Mutating a minibinder against a Nocardia DUF6294 protein

The starting design is a 79-residue minibinder that lays its second strand alongside a strand of its target, a DUF6294 domain-containing protein from Nocardia. The structures and binding effects described here are computed, and however plausible, none has been measured.

Target sequence: MAVSLLRILSRSAAAAALLASAVAGAGAVAHADVPDKVFTWNHDIHSGDCTMFAGATWHVRYDGVAWFDGVVTSGDDNDAWLMHAQLIGANGKYLGNLIAQQPGVDDIGRFVKNLPDSSRREPWHADATYFLGDRGASGVSVVFEQLEGINLQSHC

Starting binder: SPMLNRPLTEEELEELKELARRFFEERGLKAKVKVLDDGRQFEFTFSRRLTPEEIERFREAFELFLEKLEEFFEEKQRQ

In silico complex, binder last:
């Protein structure tokens, strides 16, 4: 378990040297020290024949930028992992979805990783944004202020 | 599959939260930690915005932390 995550995170970190998408015009200049929120899953997540290995991570910045790193595999060749990620506040309040940066899909909240070879464990880095909503009491997005969890919905 | 044959108790959840907080603090990553989904997820809120170097340090630390988690759950499974 942990060994797989170590290799995966290290490889994802190297691949994640990709530039994160920037959301212009976030209006949080007064709070330059607002901390990031990082959500991790410390167990395998199964959907059908597919596995997302423990160590999957969503990083969420206060300014509408987010990204995923994880490692996935399928039980059959030529499959795909599909994921939605819901931002969740207190008492399960739905705050919105993370938005994939891949145009041309009907569902902008759907993250897709193609898995052509079931014998491989595939690192998956995905860039995302989210709708900031109104300014909260601390001067940053109410969505970020209220964020207390991420609900992953998966289909493979 | 579940990490234990049973839910964690409130005491065990608090123990796990403190384990995570201390582990990352010892590595220069001071965070507020929430334990979610009966110990299957964590939320880390760091005391400041992470630099790219700190993000990499977090990744490295989390890899080691998963070994600690494995030990924690193995111990609880035997109780």
């Amino acid at each position: 378990m942990a060994v797989s995550l170590l290799r995966i995170l290290s490889r994802s970190a190297a691949a994640a040297a990709l530039l994160a998408s920037a959301v212009a015009g976030a209006g949080a200049v007064a709070h330059a020290d607002v901390p990031d929120k990082v959500f991790t899953w410390n167990h395998d997540i199964h959907s059908g024949d597919c596995t997302m290995f423990a160590g999957a991570t969503w990083h969420v910045r206060y300014d509408g930028v987010a990204w995923f790193d994880g490692v996935v595999t399928s039980g059959d060749d030529n499959d795909a992992w599909l994921m939605h990620a819901q931002l969740i506040g207190a008492n399960g309040k739905y705050l919105g979805n993370l938005i994939a940066q891949q145009p041309g899909v009907d569902d902008i909240g759907r993250f897709v990783k193609n898995l052509p070879d079931s014998s491989r464990r595939e690192p998956w880095h995905a860039d995302a944004t989210y709708f900031l909503g109104d300014r909260g009491a601390s001067g940053v997005s109410v969505v970020f202020e209220q964020l207390e969890g991420i609900n992953l919905q998966s289909h493979c | 599959s579940p990490m234990l044959n049973r839910p964690l108790t409130e005491e065990e959840l608090e123990e796990l939260k403190e384990l995570a907080r201390r582990f990352f603090e010892e590595r220069g990553l001071k965070a507020k930690v929430k334990v979610l989904d009966d110990g299957r997820q964590f939320e880390f809120t760091f005391s400041r915005r992470l630099t790219p170097e700190e993000i990499e340090r977090f990744r490295e630390a989390f890899e080691l932390f998963l070994e600690k988690l494995e030990e924690f759950f193995e111990e609880k499974q035997r109780q």

The binder's Arg40, Phe42 and Phe44 form backbone hydrogen bonds with the target's Asn42, Thr40 and Val38, respectively. Its second helix lies alongside, bringing Ile55, Phe58, Phe62, Leu66 and Leu69 against the target, while its Arg59 forms a salt bridge with the target's Asp69. Each variant carries one binder mutation and is compared with the reference, the best design so far.

Which binds more strongly, S1H or the reference? Prediction: neither; they look equivalent. This is the binder's first residue, in a loop, and neither serine nor the larger histidine keeps a steady hold on the target. The starting design remains the reference.

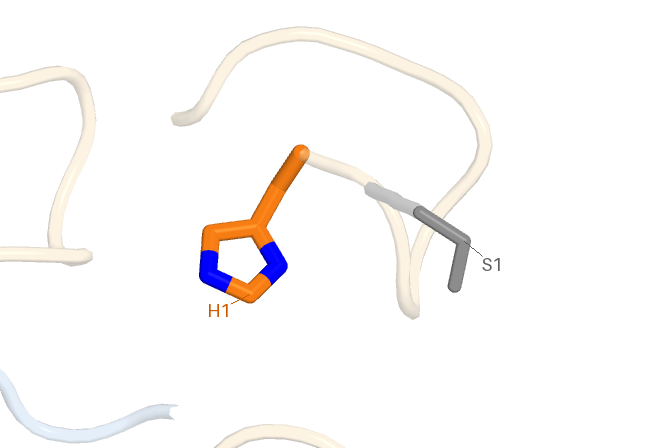
S1H, with the old binder overlaid on the new pose and no target residue near enough to draw; close-ups show old side chains in gray, new ones in orange and target residues in blue. Here and below, any dashes link polar atoms that lie close in one sampled model; the text follows the consensus of the predictions, so the two can differ.

How would you characterise the effect of F58I? Prediction: impaired binding. Phe58, in the second helix, rests against the target's Val38 and Thr40, whereas isoleucine makes no lasting contact. Both are hydrophobic, but the shorter, branched side chain probably cannot reach across to the target strand.

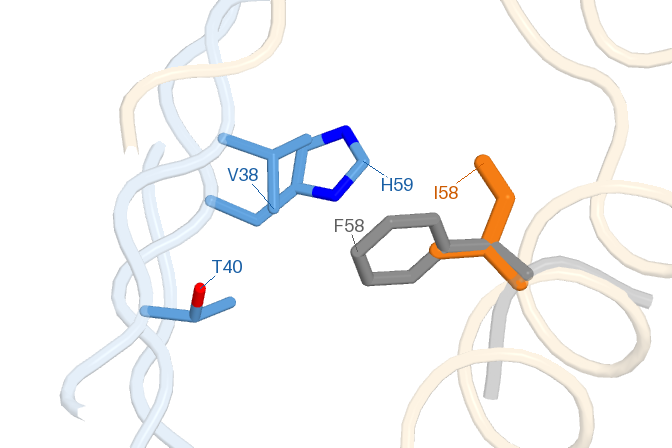
F58I with the target's Val38, Thr40 and His59.

What happens if we go with M3R? Prediction: binding gets weaker. Met3, in the binder's opening loop, grazes the target's Asn42 and His43. Arginine loses that touch, and added packing between the binder's Arg59 and the target's Asp69 does not compensate. An uncharged side chain may settle here more easily.

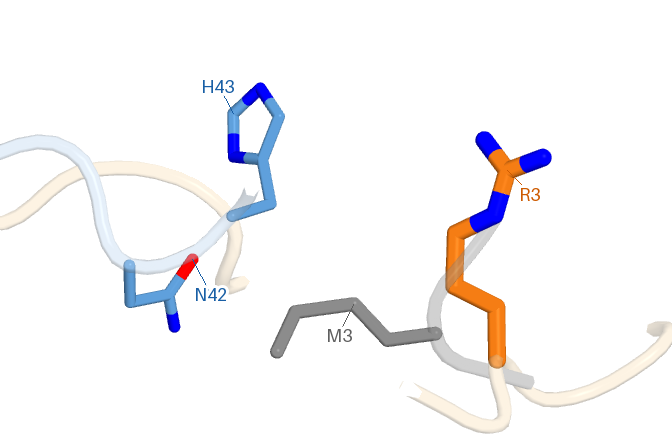
M3R beside the target's Asn42 and His43.

Is L50F a good idea or a bad one? Prediction: a bad one; binding drops. Leu50, in the loop before the second helix, only brushes the target's Asp36, while phenylalanine leans on the target's His59. The new contact does not explain the loss, though the bulky ring may fit the loop poorly.

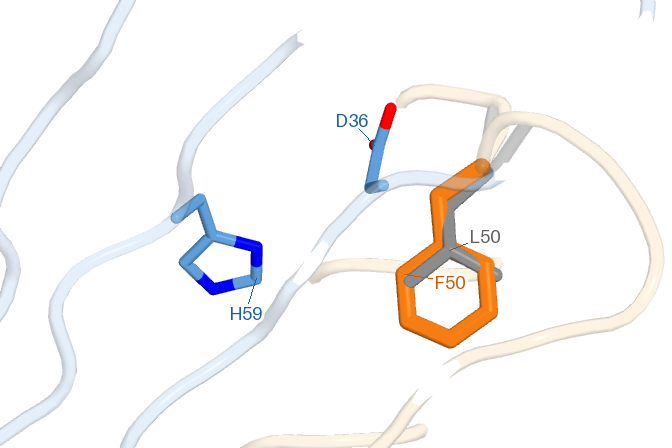
L50F with the target's Asp36 and His59, the old binder overlaid on the new pose.

What does R40H do to binding? Prediction: it impairs it. In the second strand, histidine preserves Arg40's backbone hydrogen bonds to the target's Asn42 and His43 and its packing against His43, even adding a hydrogen bond to that residue. Elsewhere, however, the binder's Arg59 loses its salt bridge to the target's Asp69, which may outweigh the local gain.

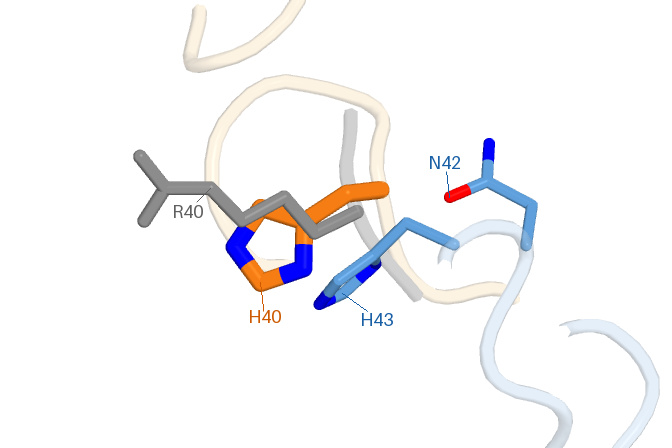
R40H next to the target's Asn42 and His43.

How does L66K rank against the reference? Prediction: the reference binds more strongly. Leu66, in the second helix, lies against the target's Asn42. Lysine instead meets the target's Ala54 and hydrogen bonds to its backbone. The binder's Arg49 gains a salt bridge to the target's Asp36 and contact with Arg61, but the binder's Phe44 comes away from the target's Thr40. The new polar contacts seem a poor trade for the lost packing.

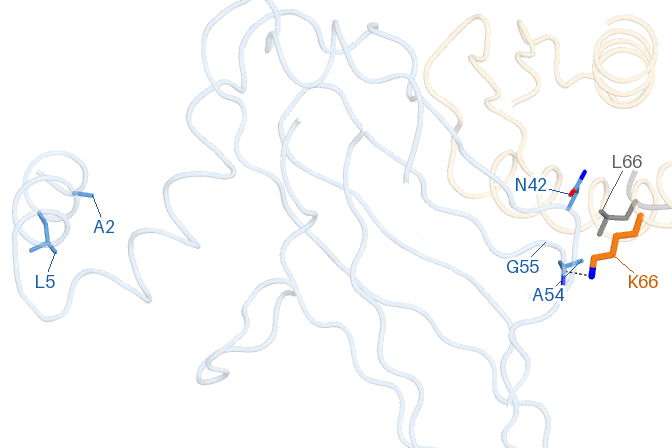
L66K among target residues including Asn42, Ala54 and Gly55.

What is the binding outcome of E56R? Prediction: impaired binding. Neither glutamate nor arginine at this second-helix position touches the target consistently. The binder's Arg59 gains some packing against the target's Asp69, but the contacts offer no reason for the decline.

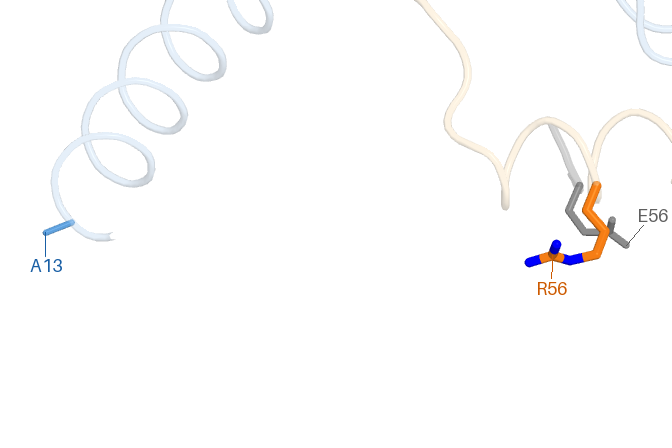
E56R with the target's Ala13.

What happens to binding with E60D? Prediction: it gets much weaker. Glu60, also in the second helix, has no stable target contact, yet with aspartate the binder cannot be placed on the target reliably. The charge is unchanged, so aspartate's lower helix propensity is a possible cause.

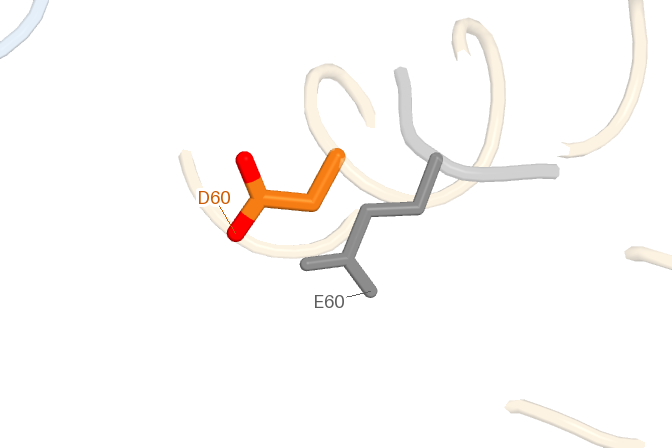
E60D, with no target residue close enough to show.

And E60T, good idea or bad? Prediction: bad; affinity falls sharply. Again the binder's position becomes uncertain. Threonine is neutral and aspartate is charged, but both are shorter than glutamate and less comfortable in a helix. This suggests that Glu60 supports the helix that presents the binding side chains.

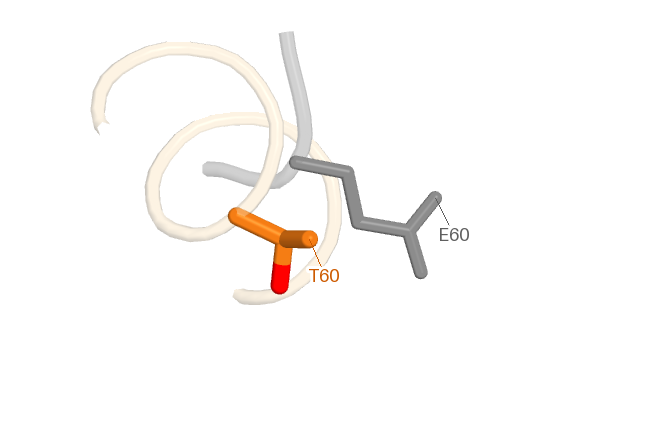
E60T, with no target residue within drawing range.

What does F44L do to binding? Prediction: it weakens it. Leucine retains this strand position's backbone hydrogen bonding with the target's Val38, but loses the contact that the phenylalanine ring makes with the target's Thr40. As at binder position 58, a smaller hydrophobic side chain apparently leaves too much surface uncovered.

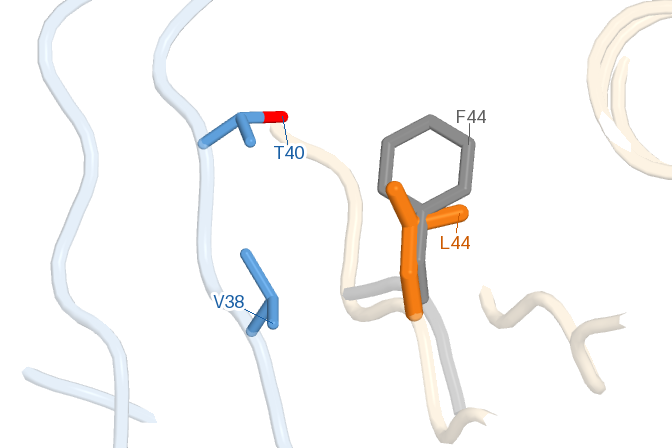
F44L against the target's Val38 and Thr40.

Which binds more strongly, E56D or the reference? Prediction: the reference. Aspartate, like the glutamate it replaces, forms no persistent target contact. Keeping the negative charge and reversing it have both fared worse, so charge alone cannot explain this position. Glutamate may suit the binder's own helix and its neighbours.

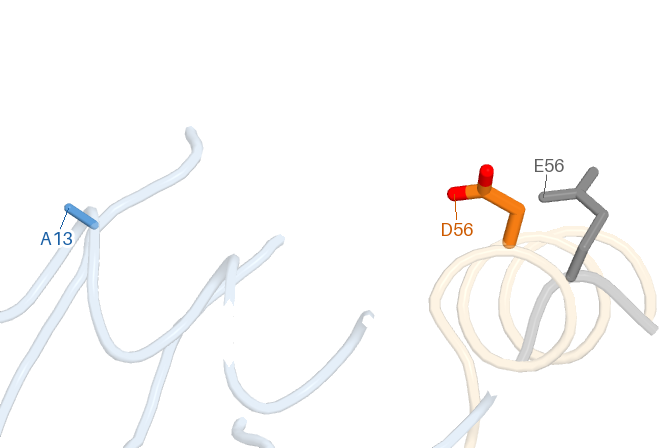
E56D with the target's Ala13.

How would you characterise E70V? Prediction: unchanged binding. Neither side chain engages the target steadily from this spot farther along the second helix. The binder's Arg49 comes to rest against the target's Arg61, with no evident benefit. Glu70 stays in the reference.

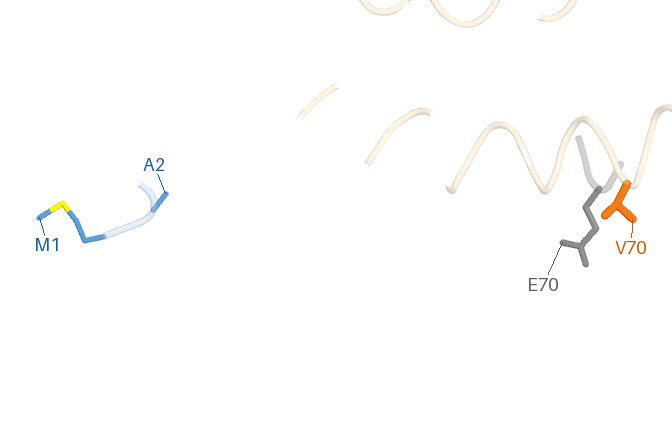
E70V with the target's Met1 and Ala2.

What if we go with R49L? Prediction: binding gets far weaker. Arg49, in the loop after the second strand, sits close to the target's Arg61, so removing its positive charge might seem to relieve repulsion. Yet the leucine variant has no dependable placement on the target. The target's acidic Asp36 and Asp63 are also nearby and may make arginine welcome overall.

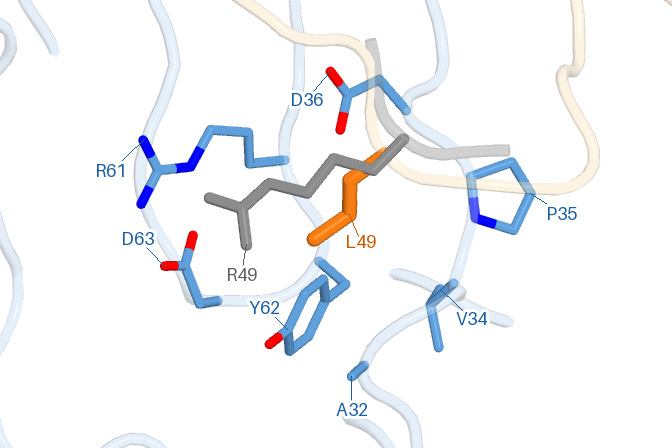
R49L overlaid on the reference pose, with target residues including Asp36, Arg61 and Asp63.

Is S47V a good or bad idea? Prediction: neither, really; binding holds steady. In the same binder loop, serine and valine both just skim the target's Asp33 and Pro35. The added hydrophobic surface seems to find little to bury against, and Ser47 is kept.

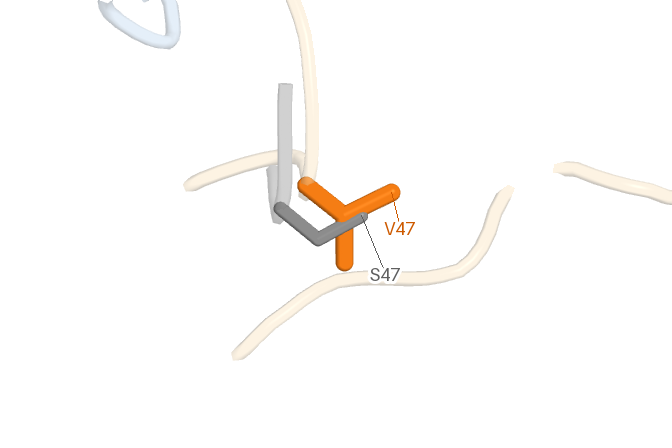
S47V, with no target residue drawn at this distance.

What does F62M do to binding? Prediction: it greatly enhances it. Phe62, in the second helix, contacts the target's Thr40 and Gly55, while methionine keeps only Thr40. Meanwhile, the binder's Arg49 settles against the target's Arg61 and gains a salt bridge to Asp63. A slim, flexible side chain may let the binder seat better than a rigid ring does. The Arg61 contact also appeared with L66K and E70V without a gain, so the Asp63 bridge is the likelier contributor. F62M is carried forward as the new reference.

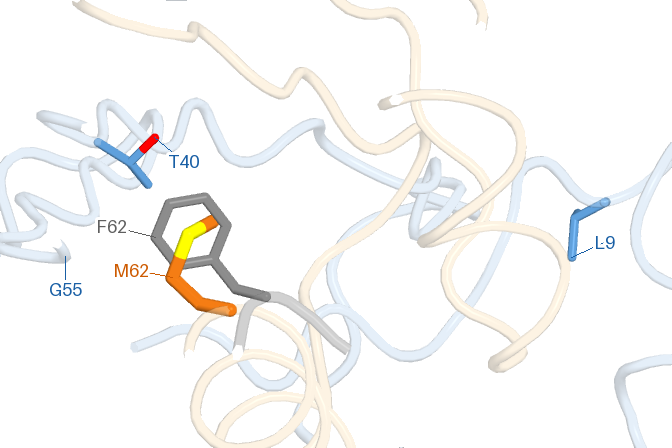
F62M with the target's Leu9, Thr40 and Gly55.

How does R48L rank against this reference? Prediction: the reference binds far more strongly. The binder's loop residue Arg48 only lightly touches the target from Asp33 through Asp36, but with leucine no trustworthy binding arrangement emerges. Attraction to those aspartates could matter even without close packing, echoing the result at binder position 49.

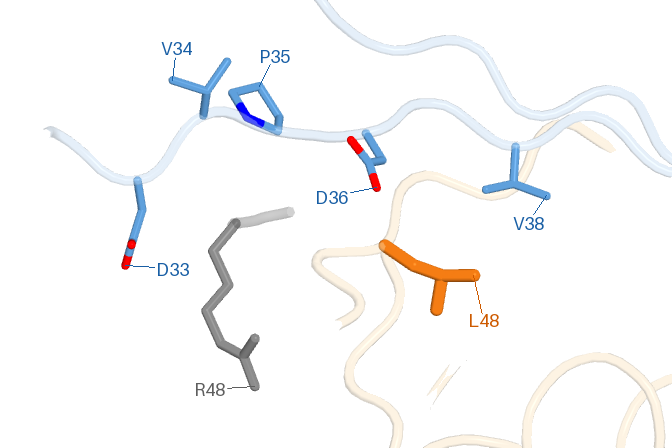
R48L overlaid on the reference pose, with the target's Asp33, Val34, Pro35, Asp36 and Val38.

What is the binding outcome of G39N? Prediction: impaired binding. Gly39, in the turn before the second strand, makes a backbone hydrogen bond to the target's Asn42. Asparagine loses it and merely grazes the target's His43. The binder's Gln41 picks up contact with the target's Phe39 and a hydrogen bond to the backbone of Ile150, but the binder's Phe58 slips off the target's Thr40. Glycine's flexibility probably helps the turn fit.

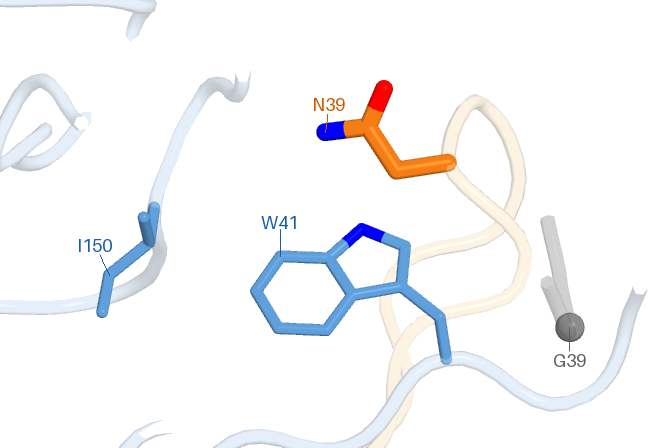
G39N with the target's Trp41 and Ile150, the old binder overlaid on the new pose.

What happens if we go with E43L? Prediction: binding improves. Glu43, in the second strand, lies against the target's Phe39. Leucine keeps that contact and also reaches the target's Lys37 and Glu148, while Lys34 in the binder's first strand gains a salt bridge to Glu148. Leucine plausibly suits the aromatic ring and the hydrocarbon stems of its charged neighbours, and removing a negative charge may ease the approach to Glu148. E43L joins F62M in the reference.

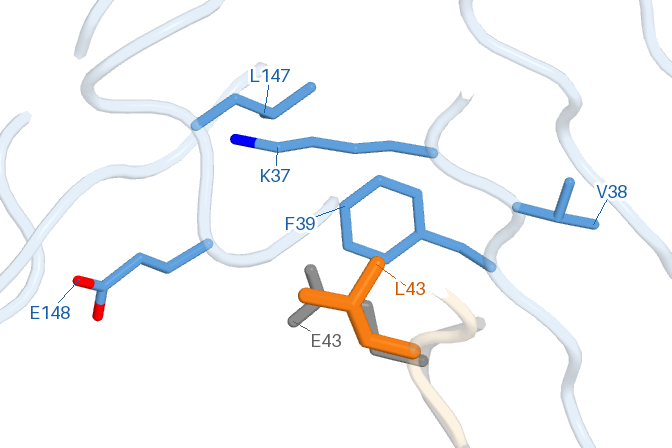
E43L among target residues including Lys37, Phe39 and Glu148.

The best design overall therefore carries F62M and E43L. It is predicted to bind far more strongly than the start, with a confidently modelled interface in which the binder's Phe46 and Leu50 also use their backbones to hydrogen bond with the target's Asp36.

Final binder: SPMLNRPLTEEELEELKELARRFFEERGLKAKVKVLDDGRQFLFTFSRRLTPEEIERFREAMELFLEKLEEFFEEKQRQ

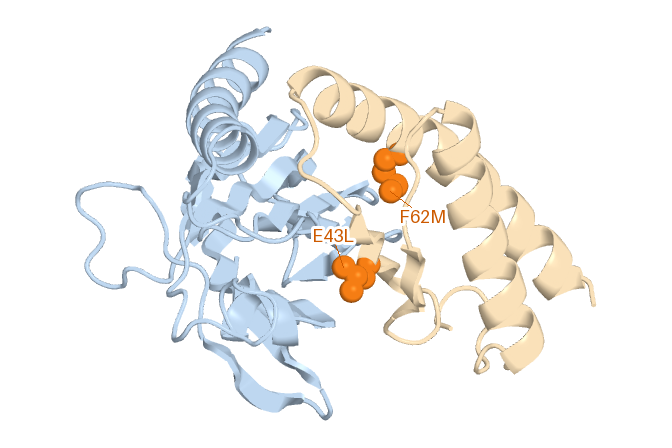
The final complex, with the target in pale blue, the binder in pale orange and the mutated side chains as orange spheres.

So what does this target want? The predictions favor a binder strand paired along the target from Asp36 to Asn42, entered through a glycine at binder position 39. Around the target's Val38 and Thr40, they favor phenylalanine at binder positions 44 and 58, with flexible methionine at 62. Leucine suits binder position 43, over the target's Phe39, and position 66, beside the target's Asn42. Around this core, the preferred design has salt bridges from the binder's Lys34, Arg49 and Arg59 to the target's Glu148, Asp63 and Asp69, respectively.

The predictions argue against swapping the binder's Arg48 or Arg49 for leucine, shrinking Phe44 or Phe58, adding a positive charge at positions 3 or 66, or placing histidine at 40 or phenylalanine at 50. They also favor keeping its Glu56 and especially Glu60, although neither holds the target directly. Binder positions 1, 47 and 70 look more forgiving, at least for the substitutions tried.